Side-chain replacements in a minibinder designed against a cupin barrel protein

The target was the Cupin 2 conserved barrel domain-containing protein from Hyphomicrobiales.

Target sequence: MTDRHGLQLAAERGLTLDDVGSTILLDNAHVRIWEVKIAPGETLGWHIHYHPYVVIAVTGGRNEIETIFGERRATYEPPGHVVLIDGMRPIHRLTNRDKTTYLARLIELKHIRWIPETAPLPSLERPDTE

Starting binder sequence: MEEEKEKKIAKKAKKIAKKIVKKLKKKYKKYGIKFTESDFEKIGEAIEPALAQAFPGEDFDVQIDAFFIIMDYLEEELKKQ

Computed backbone of the complex, before any changes:
Amino acid sequence: MTDRHGLQLAAERGLTLDDVGSTILLDNAHVRIWEVKIAPGETLGWHIHYHPYVVIAVTGGRNEIETIFGERRATYEPPGHVVLIDGMRPIHRLTNRDKTTYLARLIELKHIRWIPETAPLPSLERPDTE
Amino acid sequence: MEEEKEKKIAKKAKKIAKKIVKKLKKKYKKYGIKFTESDFEKIGEAIEPALAQAFPGEDFDVQIDAFFIIMDYLEEELKKQ
Repeated sequence: MTDRHGLQLAAERGLTLDDVGSTILLDNAHVRIWEVKIAPGETLGWHIHYHPYVVIAVTGGRNEIETIFGERRATYEPPGHVVLIDGMRPIHRLTNRDKTTYLARLIELKHIRWIPETAPLPSLERPDTE
Repeated sequence: MEEEKEKKIAKKAKKIAKKIVKKLKKKYKKYGIKFTESDFEKIGEAIEPALAQAFPGEDFDVQIDAFFIIMDYLEEELKKQ
């Protein structure tokens, strides 16, 4: 369970966790929709998701994701790219590696709220083992 | 000096991207299948971990820059079909 240890580490470091997005656009009983807006070279700080969520990369994106455990990876999103994240990931931060502003919509699905101790983890069945 | 290294990295990344596209076009032509956004995503996930071997001795920031050059090239080729 990577998130339980991540929350402990954040507490030990005195980290303040940020919101998962920049501005709330809509919030009702079913969904919370965020605008994510990150200027070139800037970072959306350490945050954690307690809901499954959809990301729509309005502009497309050239981003770096770093977990609190120091794992780093690049993500590339064509404009309008859509992804569902249906498992709880470790605390992470997102840095815009592009020369233009990253704009996305992040839609939290409120029907499920994850509990770190029992939440589904990101699948290890990803083909990255090959 | 740093500009010269960046040009070398970009040139190598574009070369790699061209080889990938050539192989994909042969594969999809053989089976009559077009290159999709789903294939694009899977290819990106496969390329990122291989960058250390393709750019030995280069730090992660350089590998990331190369990755985006490759993916930009692949995206352009997707638009052409």

All structures and effects on binding described here were computed, and none has been checked by experiment.

1. The first round combined E41N in binder helix 2 with F68V in helix 3, and the variant came out far behind the starting design in the prediction. Binder E41 had hydrogen-bonded to target H81, while the ring of binder F68 had rested against target R62, N63, A74, Y76 and R97. The variant could not be placed reliably on the target. Both new side chains were shorter and may have fallen short of these partners, but their effects could not be separated. The starting design remained the parent, the best design so far and the basis for the next round.

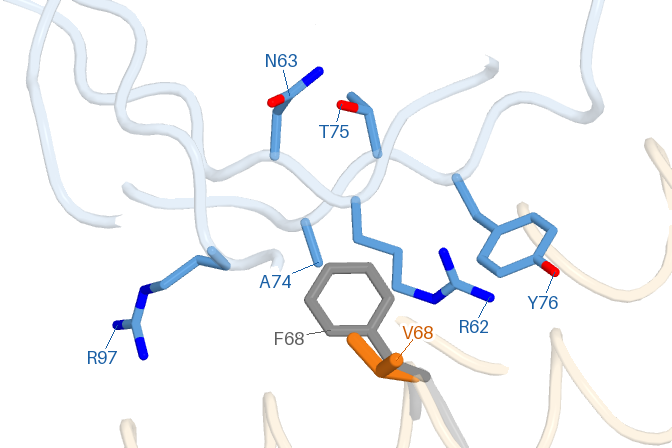
Binder replacement F68V is overlaid on the parent's pose near target R62, N63, A74, T75, Y76 and R97, with the old side chain gray, the new one orange and target residues blue. In every panel, a dashed line is a polar contact in that particular model; the text goes by what most predictions agree on, which may be fewer bonds.

2. Y31M, in binder helix 1, was predicted to be neutral. Neither tyrosine nor methionine made a persistent contact with the target, which probably explained the tolerance. Binder F68 picked up a contact with target T75 without evident benefit, and the parent was kept.

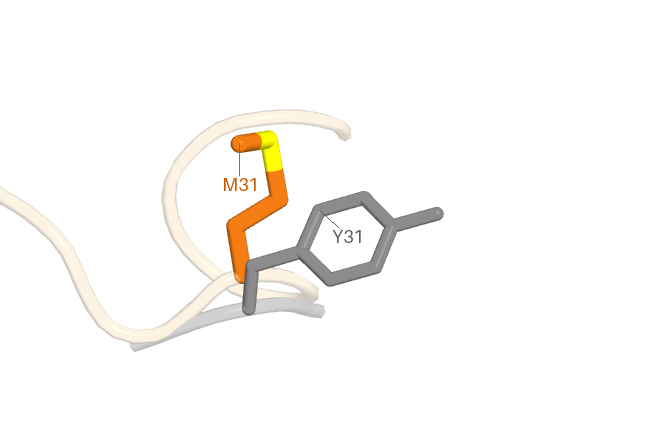
Binder replacement Y31M is shown with the parent overlaid on the variant's pose and no target residue near enough to draw.

3. F68Q alone gave a far poorer predicted binder, with no dependable bound arrangement. Glutamine put a flexible, polar amide where a flat ring had covered target A74 and Y76 and lain against R62 and R97. Loss of that nonpolar packing was the likely cause, and the round showed that a change at binder position 68 was enough to disrupt the modeled complex.

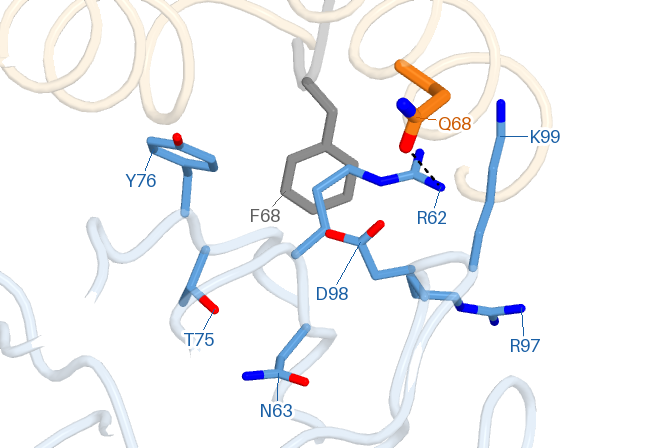
Binder replacement F68Q is shown with target R62, N63, T75, Y76, R97, D98 and K99.

4. With D65N in helix 3, the binder came out level with the parent in the prediction. The aspartate had only grazed target R97, and the asparagine held no lasting contact. The negative charge at this peripheral position appeared to contribute little, and the replacement was not retained.

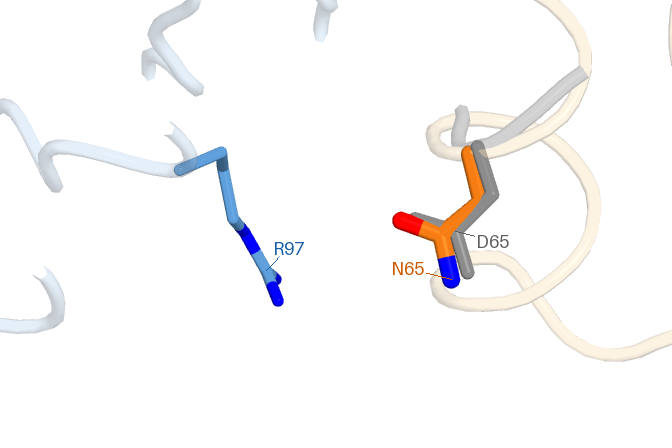
Binder replacement D65N is shown beside target R97.

5. F68L was predicted to be strongly deleterious. Leucine preserved the hydrophobic character of the position, yet the binder no longer settled convincingly on the target. Hydrophobicity alone therefore seemed insufficient, perhaps because a smaller, branched side chain could not span the surface between target R62, A74 and R97 as the ring had.

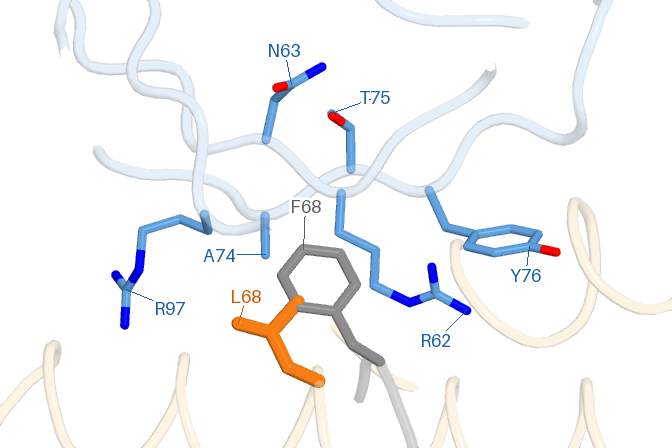
Binder replacement F68L is shown among target R62, N63, A74, T75, Y76 and R97.

6. The helix 2 replacement F40A came out behind in the prediction. Binder F40 had leaned on target Y76 and the loop residue P78, both good partners for an aromatic ring. A methyl group presumably left that patch uncovered, although the variant's placement was too uncertain to confirm this.

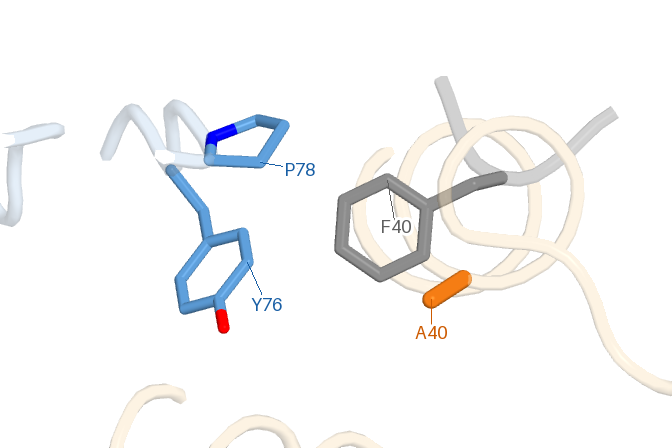
Binder replacement F40A is shown with target Y76 and P78.

7. F67Q, in helix 3, yielded a poorer predicted binder. The parent's F67 had lain against target A74 and Y76, and no reliable complex emerged with glutamine. A polar amide was probably a poor match for that largely nonpolar surface, though the penalty was smaller than for the same replacement at binder position 68.

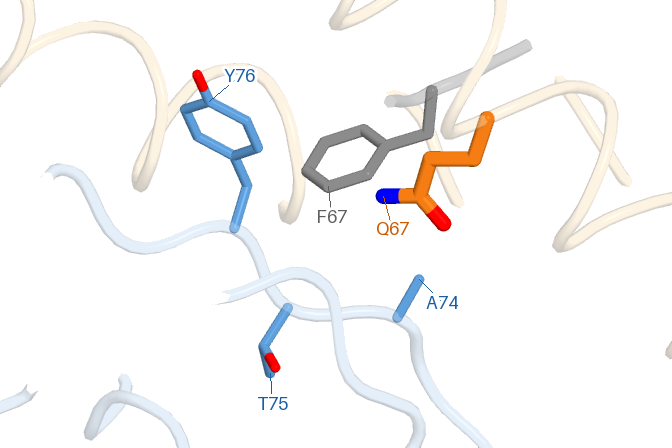
Binder replacement F67Q is shown with target A74, T75 and Y76.

8. D72Y, also in helix 3, fell far behind the parent in the prediction. Binder D72 had formed a salt bridge with target R62 and had both touched and hydrogen-bonded to target Y76. Tyrosine removed the charge and added considerable bulk, either of which could explain why the variant lacked a well-defined position on the target.

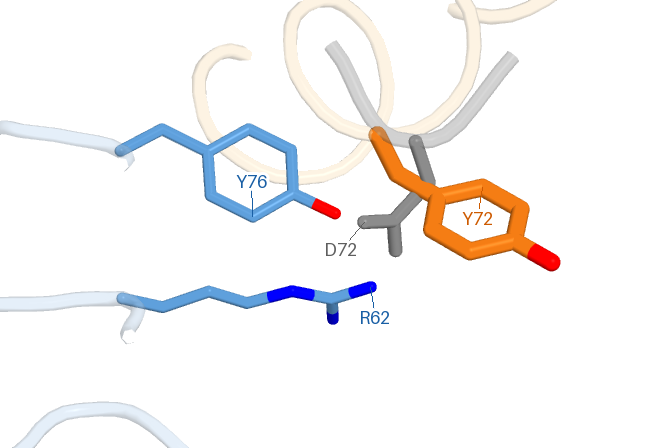
Binder replacement D72Y is shown beside target R62 and Y76.

9. The helix 3 pair F60D and M71V was predicted to be deleterious. Binder F60 had rested on target R72 and R73, and binder M71 on target Y76, but the new contacts could not be established. Although aspartate complements arginine in charge, it lacks a broad face to lay against the side chain, and valine has less reach than methionine. Either loss might have been responsible.

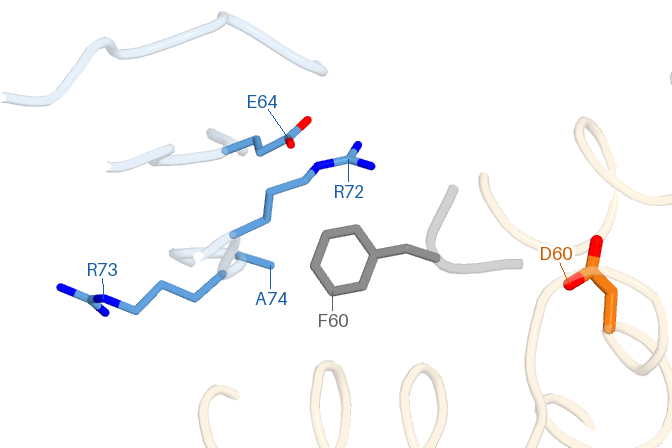
Binder replacement F60D is overlaid on the parent's pose near target E64, R72, R73 and A74.

10. F68W produced a much poorer predicted binder. Tryptophan kept an aromatic ring at the position facing target R62, A74 and R97, but no trustworthy docking resulted. Taken with the glutamine and leucine variants, this suggested that the site selected for the size and shape of phenylalanine, with the indole possibly too large.

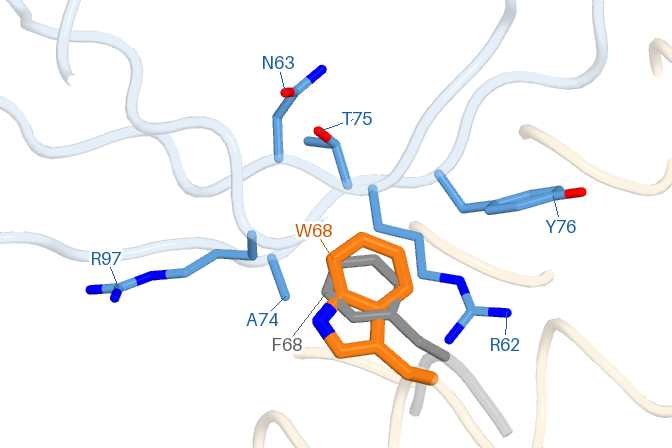
Binder replacement F68W is shown among target R62, N63, A74, T75, Y76 and R97.

11. I64Y, in helix 3, was predicted to be highly deleterious. Binder I64 had fitted against target E64, A74 and R97, one helical turn from binder F68. The variant's binding mode was unresolved, but a long, rigid phenol may have crowded this space and held the helix away from the target strands.

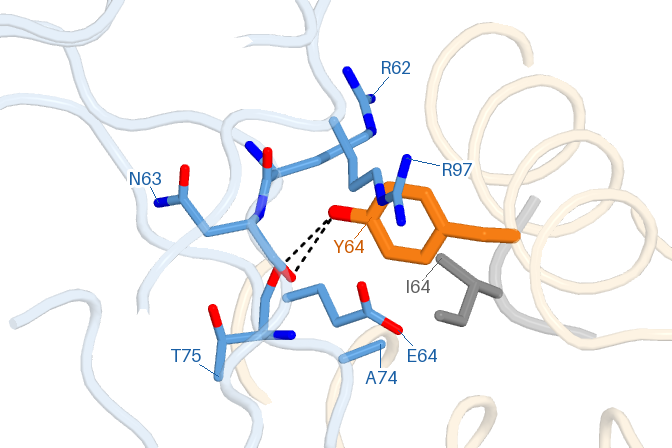
Binder replacement I64Y is shown with target R62, N63, E64, A74, T75 and R97.

12. E75L, toward the end of helix 3, came out ahead in the prediction. Binder E75 had touched target Y76 and hydrogen-bonded to it. Leucine gave up the hydrogen bond, stayed against Y76 and also reached target P78, suggesting that nonpolar coverage of these rings was worth more than the polar interaction. This variant became the parent.

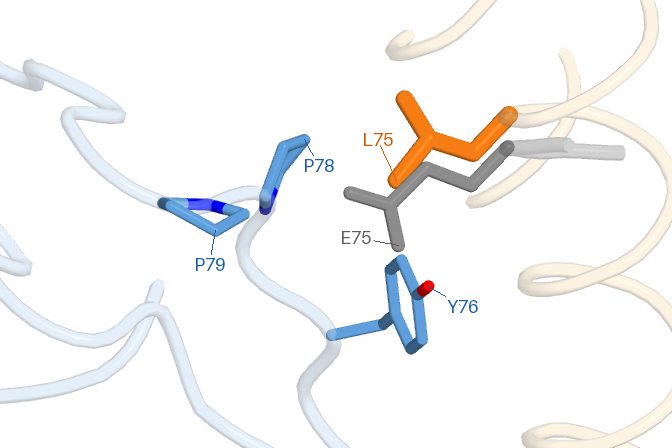
Binder replacement E75L is shown with target Y76, P78 and P79.

13. Combining I64T with L75K gave a far poorer predicted binder than the new parent, and its placement was unreliable. Threonine offered a smaller, more polar side chain where binder I64 had met target A74, while lysine put a charge where binder L75 had covered target Y76 and P78. Both plausibly eroded nonpolar packing, but neither was tested alone.

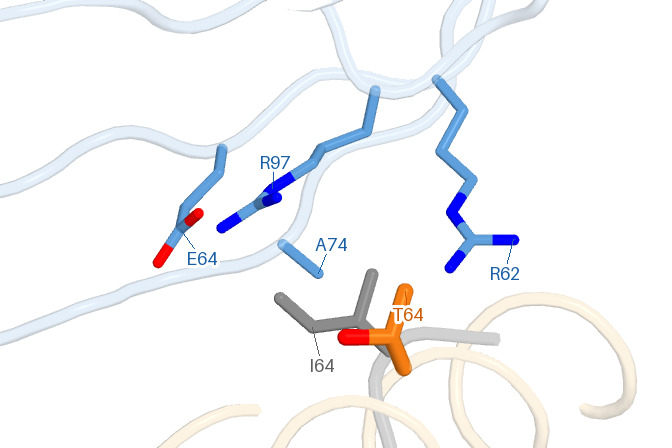
Binder replacement I64T is shown with target R62, E64, A74 and R97.

14. D61L and L75W, made together in helix 3, were predicted to be beneficial. Binder D61 had formed salt bridges with target R72 and R97 but had also sat near the like charge of target E64, whereas leucine only brushed these residues. Binder W75 lay against target P78 without the leucine's contact to Y76, and a salt bridge that binder D65 made to target R97 in the parent disappeared. Relief of charge repulsion, or the fit of a broad indole against proline, may have outweighed the lost contacts. The contributions were not separable, and both replacements were carried forward.

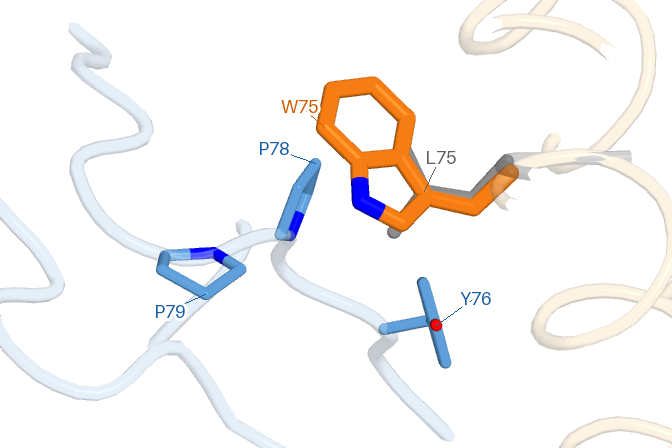
Binder replacement L75W is shown with target Y76, P78 and P79.

15. I64M came out about even with the parent in the prediction. In this parent, binder I64 contacted target E64 and A74. Methionine met target A74 and R97 instead, and binder F67 gained a contact with target T75. A flexible, nonpolar chain apparently fitted where tyrosine had not, but it offered no clear advantage and isoleucine was kept.

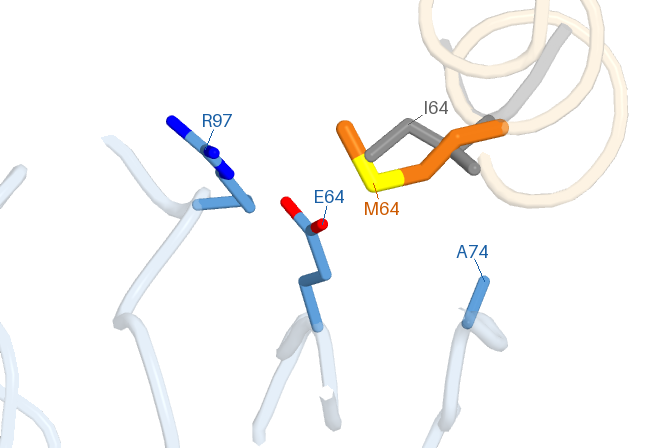
Binder replacement I64M is shown with target E64, A74 and R97.

16. F68L, repeated in the current parent, was again predicted to be strongly deleterious. Binder F68 had still been seated against target R62, A74 and R97, and leucine once more left the complex poorly defined. The replacements at binder positions 61 and 75 had evidently not relaxed the need for this ring.

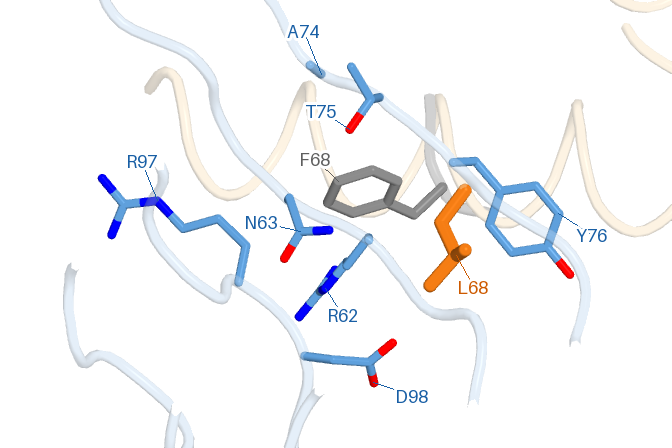
Binder replacement F68L is shown with target R62, N63, A74, T75, Y76, R97 and D98.

17. E48L in helix 2, paired with F60D in helix 3, came out far behind in the prediction. Binder E48 had contacted target R73 and R126, forming a salt bridge with the latter and a hydrogen bond to the backbone of target A74. Binder F60 had lain across target E64, R72 and R73. No credible complex was obtained, but leucine could not supply the glutamate's polar interactions, and aspartate might have been repelled by target E64. F60D had now appeared in two unfavorable pairs without being isolated.

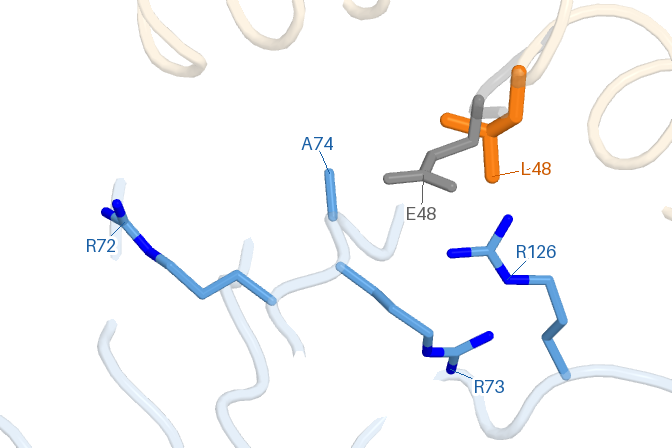
Binder replacement E48L is overlaid on the parent's pose near target R72, R73, A74 and R126.

18. G44N, in helix 2, gave a better predicted binder. Glycine had made no stable contact, whereas asparagine hydrogen-bonded to the backbone of target Y76. Elsewhere, binder F67 gained a contact with target T75, and binder E45 lost one with target R126. The gain probably came from a short amide satisfying an available backbone group on the target strand, and the replacement was kept.

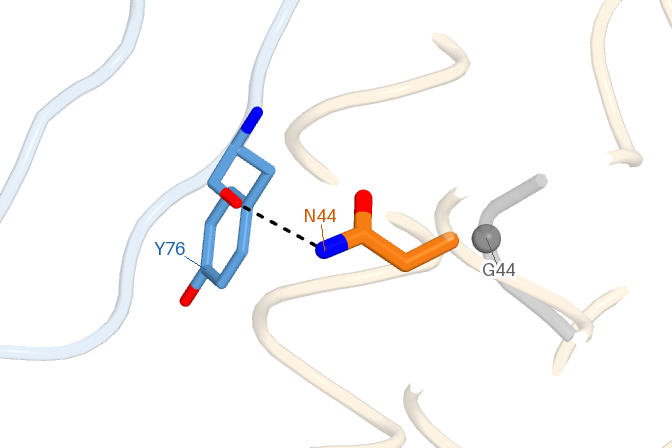
Binder replacement G44N is shown beside target Y76.

The design from round 18 was the best overall. It differed from the start by G44N, D61L and E75W, was a far better predicted binder, and had a confidently modeled interface.

Final binder sequence: MEEEKEKKIAKKAKKIAKKIVKKLKKKYKKYGIKFTESDFEKINEAIEPALAQAFPGEDFLVQIDAFFIIMDYLWEELKKQ

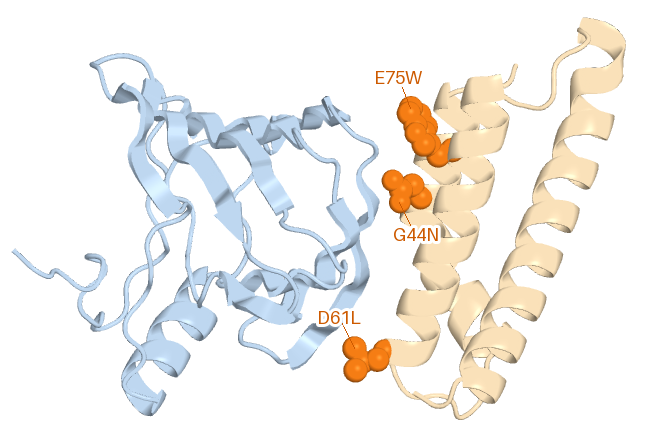
The whole final complex is shown with the target pale blue, the binder pale orange and the side chains that differ from the start as orange spheres.

Overall, the predictions favored a binder that covered the target strands around A74 and Y76, and the adjoining P78, with well-fitted nonpolar side chains from helices 2 and 3. Binder position 68 called for phenylalanine against target R62, A74 and R97, since glutamine, leucine and tryptophan each fell far behind. Binder position 64 accepted isoleucine or methionine but not tyrosine. The rings of binder F40 and F67 were preferred to a small and a polar side chain, respectively, while support for binder F60 and M71 came only from paired replacements. At binder position 75, facing target P78, leucine was preferred to glutamate, and tryptophan came out further ahead when accompanied by leucine in place of the acidic residue at position 61.

Among polar groups, the predictions favored binder D72, paired with target R62 and Y76, and binder N44, directed at the backbone of target Y76. Binder E41 kept its hydrogen bond to target H81, although its value was never tested alone. The changes to avoid were shrinking the interface phenylalanines or making them polar, introducing larger rings at binder positions 64 and 68, and exchanging the carboxylate at binder position 72 for a bulky neutral ring.